# Mutating a minibinder against an OsmC family protein

The target is an OsmC family protein from Pseudomonadota.

Target sequence: MGPASPEIFIGSLSSCLTHIFLIHAAERQIPLTRLEVEVQADVDVRGGKTGYENIPFYPFNLRYTVDIDTSASEDEIAALHQAVETWCPVLNLIKRPQSLEGKIRYRHVAA

Starting binder sequence: GEIDFTDREQMIKIGKKMYKYFYLSPKFYIDNIYDDDDEEYELDEEEFAELFYYESKFLSKIAPKESLQKLIDLVLN

All structures and binding changes here were computed rather than measured, and reflect how a predictive model judged each variant's interface.

## Phe22 to Tyr

Changing binder Phe22 to Tyr was predicted to be tolerated, and the starting design remained the running best. From the first helix, both rings rested against target Leu22 and Leu32, while the backbone hydrogen-bonded to target Leu35. The added hydroxyl found no partner, so the shared ring probably mattered more.

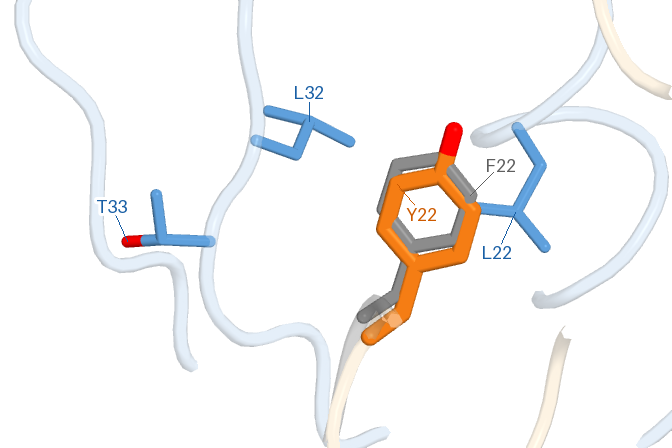
Phe22 to Tyr, with the old side chain in gray, the new one in orange, and target Leu22, Leu32 and Thr33 in blue. The close-ups each come from a single predicted structure, whose polar contacts are dashed; the description keeps to bonds found in a majority of the models.

## Tyr23 to His

With binder Tyr23 changed to His, predicted affinity held steady. This loop residue lay against target Arg34 in either form, and histidine added a hydrogen bond to the backbone of target Thr33. Such a bond may merely replace one to water. The mutation was not kept.

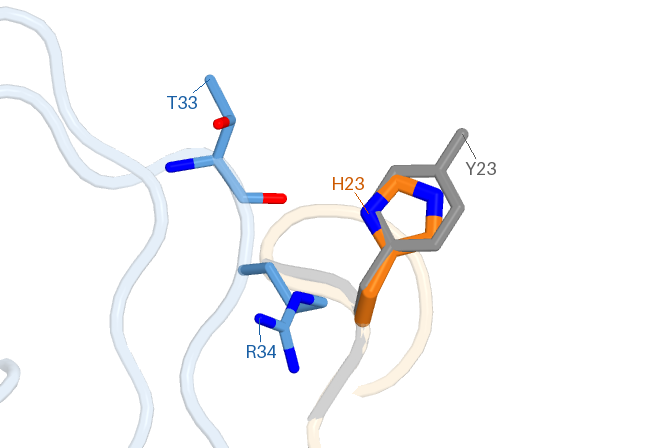
Tyr23 to His, beside target Thr33 and Arg34.

## Leu59 to Tyr

The binder Leu59 to Tyr variant ranked about level with the running best and was set aside. Leucine, in the second helix, touched target His19 and Ile20, and the larger tyrosine also reached target Ile23 and Pro89. Contacts were lost elsewhere, including binder Phe48 with target Thr18, which may have offset the wider coverage.

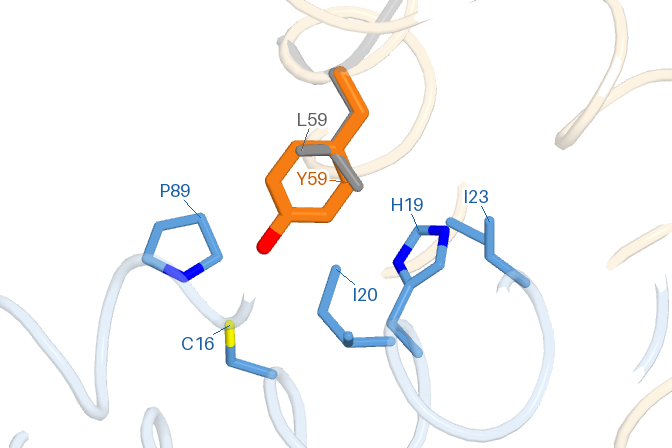
Leu59 to Tyr, among target Cys16, His19, Ile20, Ile23 and Pro89.

## Ser25 to Ala

Replacing binder Ser25 with Ala brought neither a predicted gain nor a loss, and serine stayed. Both residues, in the binder's first strand, touched target Glu36. The serine hydroxyl had made no hydrogen bond to the target, which likely made it dispensable.

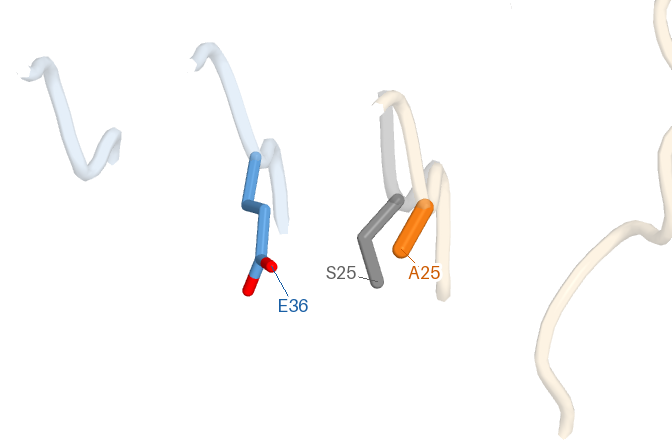
Ser25 to Ala, next to target Glu36.

## Phe52 to Leu

Binder Phe52 to Leu left the modelled interaction about as strong as before and was not adopted. Leucine preserved this second-helix position's contact with target His19. That histidine lost its hydrogen bond to binder Ser56 but gained contact with binder Phe48. An aliphatic side chain apparently covered it about as well as a ring.

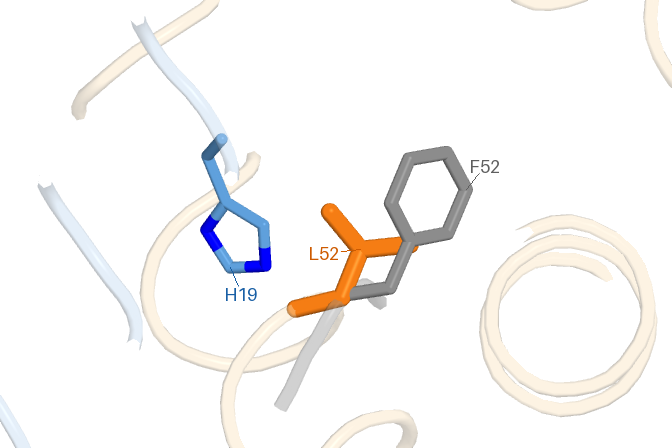
Phe52 to Leu, facing target His19.

## Ser25 to Val

Mutating binder Ser25 to Val was predicted to be neutral, so the running best stood. Valine kept the contact with target Glu36, and its backbone formed hydrogen bonds to target Leu35 and Val37. Branched residues like valine suit strands, but the similar rankings of Ser, Ala and Val suggested little preference among small side chains here.

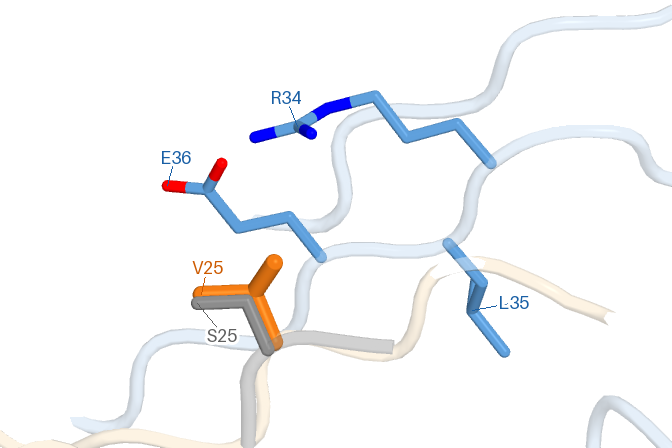
Ser25 to Val, alongside target Arg34, Leu35 and Glu36.

## Phe22 to Gly

Binder Phe22 to Gly produced a large predicted loss and was rejected. The backbone hydrogen bond to target Leu35 survived, but the side-chain contacts with target Leu22 and Leu32 vanished. Removing the ring presumably left this hydrophobic patch uncovered, and glycine's flexibility may also have loosened the helix.

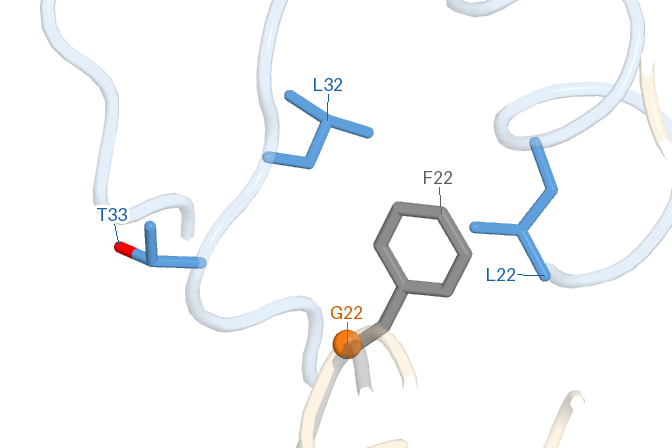
Phe22 to Gly, with target Leu22, Leu32 and Thr33.

## Asp31 to Asn

Predicted affinity rose when binder Asp31 became Asn, and this variant became the running best. Both residues paired their first-strand backbone with target Ala41 and Val43, but aspartate also put a negative charge near target Asp42. Asparagine has a similar shape and no charge, so relief of repulsion was the likely cause. Nearby, binder Tyr29 gained a hydrogen bond to target Gln40, and binder Ile30 gained contacts with target Pro6 and Ala41.

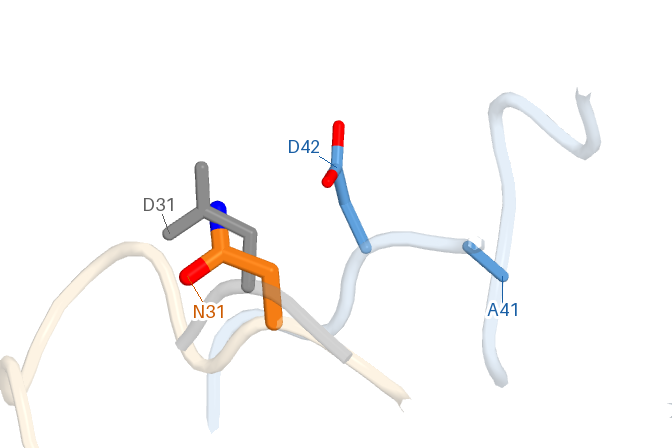
Asp31 to Asn, near target Ala41 and Asp42.

## Phe22 to Leu

On the Asn31 background, binder Phe22 to Leu ranked worse and was discarded. Leucine still met target Leu22 and Leu32, kept the backbone bond to target Leu35, and even reached target Thr33, although binder Tyr23 lost touch with target Arg34. Touching the same residues need not mean fitting them equally well: a broad, flat ring probably filled the site better.

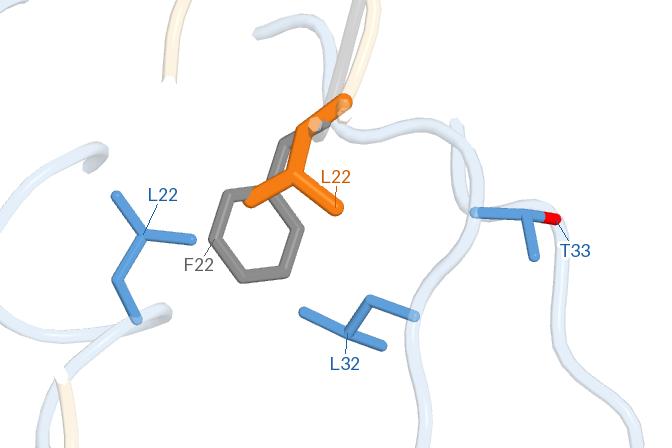
Phe22 to Leu, against target Leu22, Leu32 and Thr33.

## Phe22 to Met

The modelled interaction became much weaker with binder Phe22 changed to Met, so phenylalanine stayed. Methionine touched target Leu22 and Leu32, but the backbone hydrogen bond to target Leu35 disappeared. That loss could not explain the whole series, since Gly and Leu had kept the bond and still ranked worse. The common thread appeared to be a need for a rigid aromatic ring.

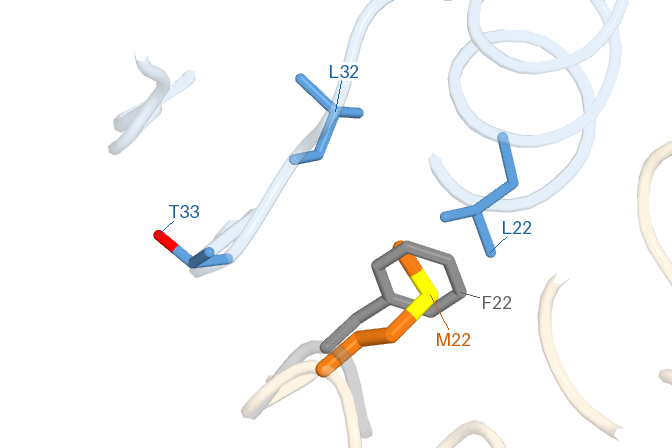
Phe22 to Met, shown with target Leu22, Leu32 and Thr33.

## Asn32 to Asp

Binder Asn32 to Asp was predicted to be tolerated but was not carried forward. In the running best, this first-strand residue touched target Val45, and aspartate did the same. Unlike at position 31, the negative charge made no close approach to a target acid, which may explain why it cost nothing evident.

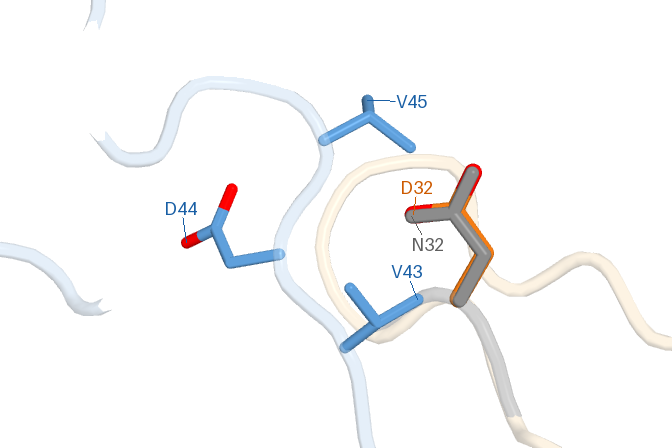
Asn32 to Asp, near target Val43, Asp44 and Val45.

## Phe58 to Trp

Enlarging binder Phe58 to Trp made no appreciable difference to predicted affinity, and the running best was retained. Either ring in the second helix lay against target Pro89, as aromatic rings often do with proline. The larger ring found no further partner, suggesting that phenylalanine already covered the useful surface.

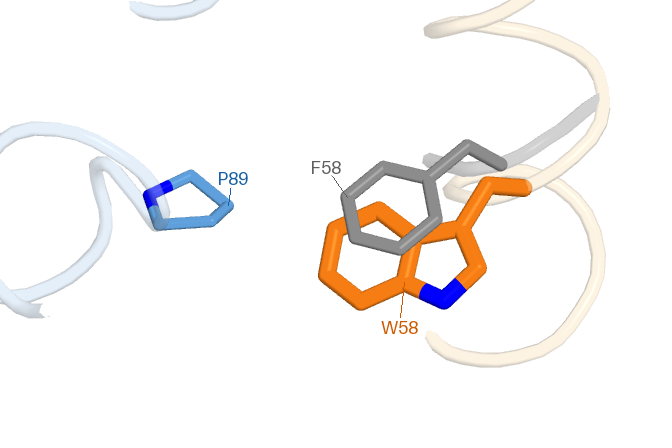
Phe58 to Trp, beside target Pro89.

## Asn32 to His

The binder Asn32 to His variant ranked much like the running best and did not replace it. Histidine added target Val43 to the existing contact with target Val45, and binder Ile33 gained a backbone hydrogen bond to that same Val45. With Asn, Asp and His all comparable, this position seemed permissive toward polar residues.

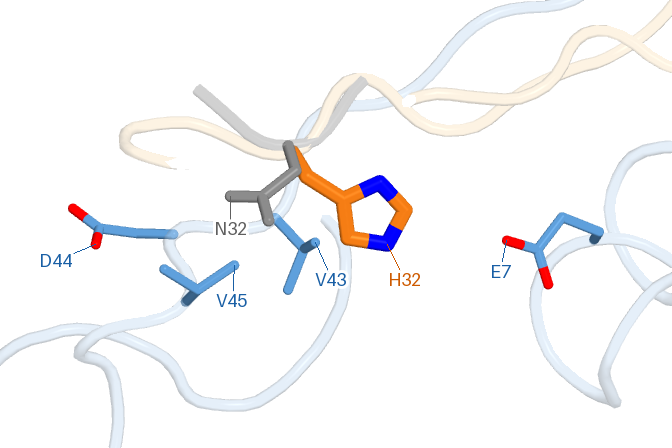
Asn32 to His, with target Glu7, Val43, Asp44 and Val45.

## Ile33 to Val

Shortening binder Ile33 to Val left predicted affinity essentially unchanged, and isoleucine was retained. This loop residue lost contact with target Phe60 but still touched target Asp42 and Asp44 and kept its backbone bond to target Val43. The reach to Phe60 therefore seemed to contribute little.

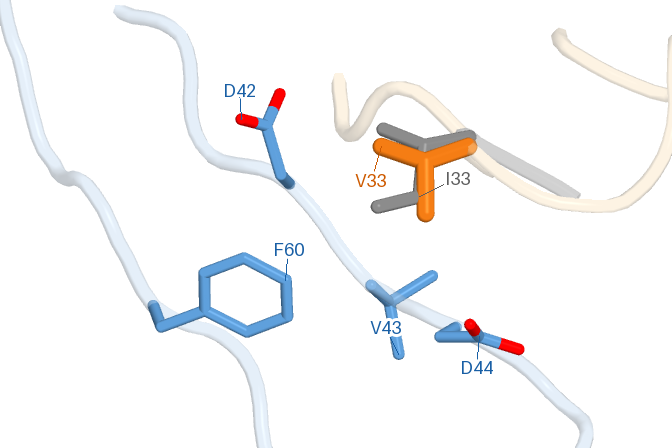
Ile33 to Val, among target Asp42, Val43, Asp44 and Phe60.

## Tyr29 to Arg

Binder Tyr29 to Arg was predicted to be neither advantageous nor damaging, and was not kept. Tyrosine had lain against target Glu38 and Gln40 and hydrogen-bonded to the latter. Arginine only touched Gln40, forming no salt bridge with Glu38. Backbone bonds to target Val39 and Ala41 persisted, so strand pairing was probably this position's main role.

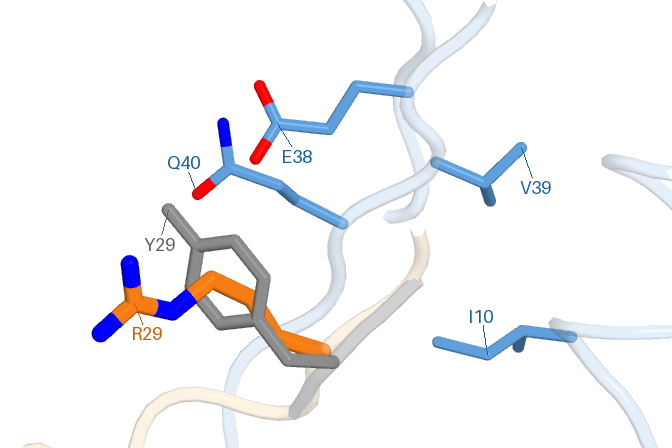
Tyr29 to Arg, near target Ile10, Glu38, Val39 and Gln40.

## Phe28 to Gln

Predicted affinity fell when binder Phe28 became Gln, and the mutation was dropped. From the first strand, the ring had nestled against target Pro3, Glu7, Ile10 and Gly11. Glutamine exchanged that packing for hydrogen bonds to the backbone of Glu7 and Gly11. Glycine leaves room for a ring to lie close against a helix, and polar bonds apparently could not compensate for losing this fit.

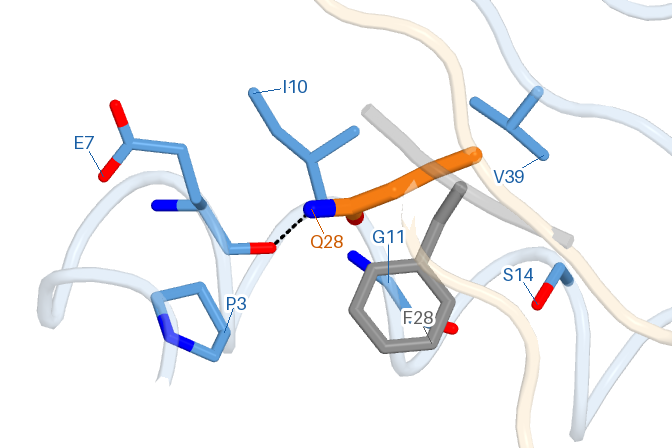
Phe28 to Gln, surrounded by target Pro3, Glu7, Ile10, Gly11, Ser14 and Val39.

## Leu71 to Pro

Binder Leu71 to Pro gave a predicted gain and became the running best. Both residues, in the third helix, touched target Leu22, Ile23 and Ala26. Elsewhere, binder Met18 reached target Leu22, and binder Ser25 formed backbone bonds to target Leu35 and Val37, while some other strand contacts were lost. Those Ser25 bonds had also appeared in neutral variants, and proline usually disrupts helices, so the contacts did not clearly explain this result.

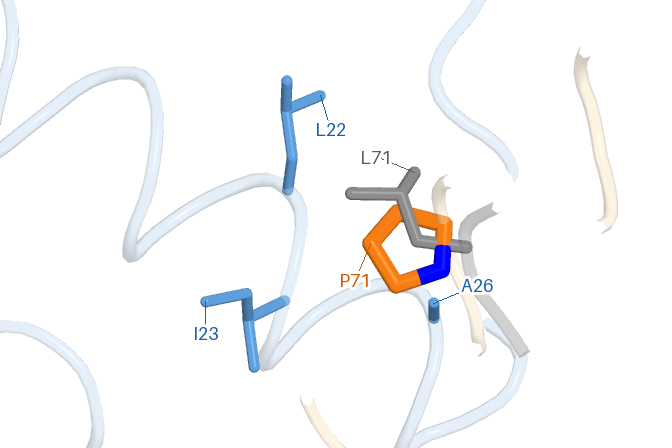
Leu71 to Pro, against target Leu22, Ile23 and Ala26.

## The final design

The best design overall carried Asp31 to Asn and Leu71 to Pro. It ranked far better than the starting design, and its interface was predicted with confidence.

Final binder sequence: GEIDFTDREQMIKIGKKMYKYFYLSPKFYINNIYDDDDEEYELDEEEFAELFYYESKFLSKIAPKESLQKPIDLVLN

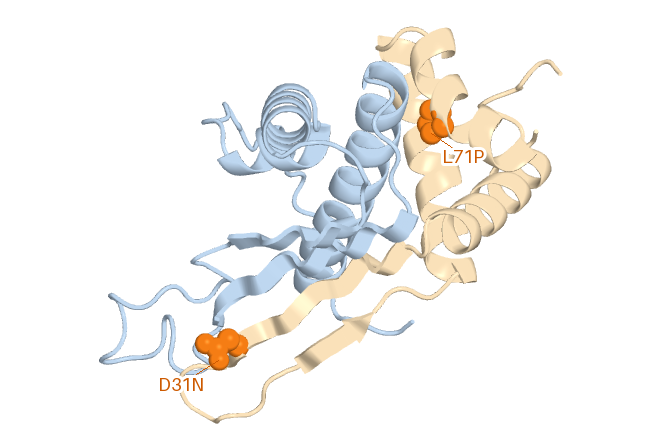
The final complex, with the target in pale blue, the binder in pale orange, and the mutated side chains Asn31 and Pro71 as orange spheres.

## What this target wants from a binder

The predictions favored a binder strand paired with the target's strand from Leu35 to Val43, through backbone hydrogen bonds from binder positions 25, 27, 29 and 31. The clearest side-chain preferences were for aromatic rings: Phe or Tyr at binder position 22, against target Leu22 and Leu32, and Phe at binder position 28, against target Ile10 and Gly11. Neutral Asn was preferred at binder position 31, and in the final model it hydrogen-bonded to target Asp42.

Binder positions 52, 58 and 59 covered target His19, Ile20 and Pro89, and each accepted the alternative bulky, largely nonpolar residue tried. Binder positions 23, 25, 29, 32 and 33 also tolerated their substitutions. Pro ranked above Leu at binder position 71, though without a clear reason that would transfer to other designs.

The predictions argued against Gly, Leu or Met at binder position 22, polar Gln in place of the ring at 28, and a negative charge facing target Asp42. Extra contacts alone were no guarantee of a predicted gain.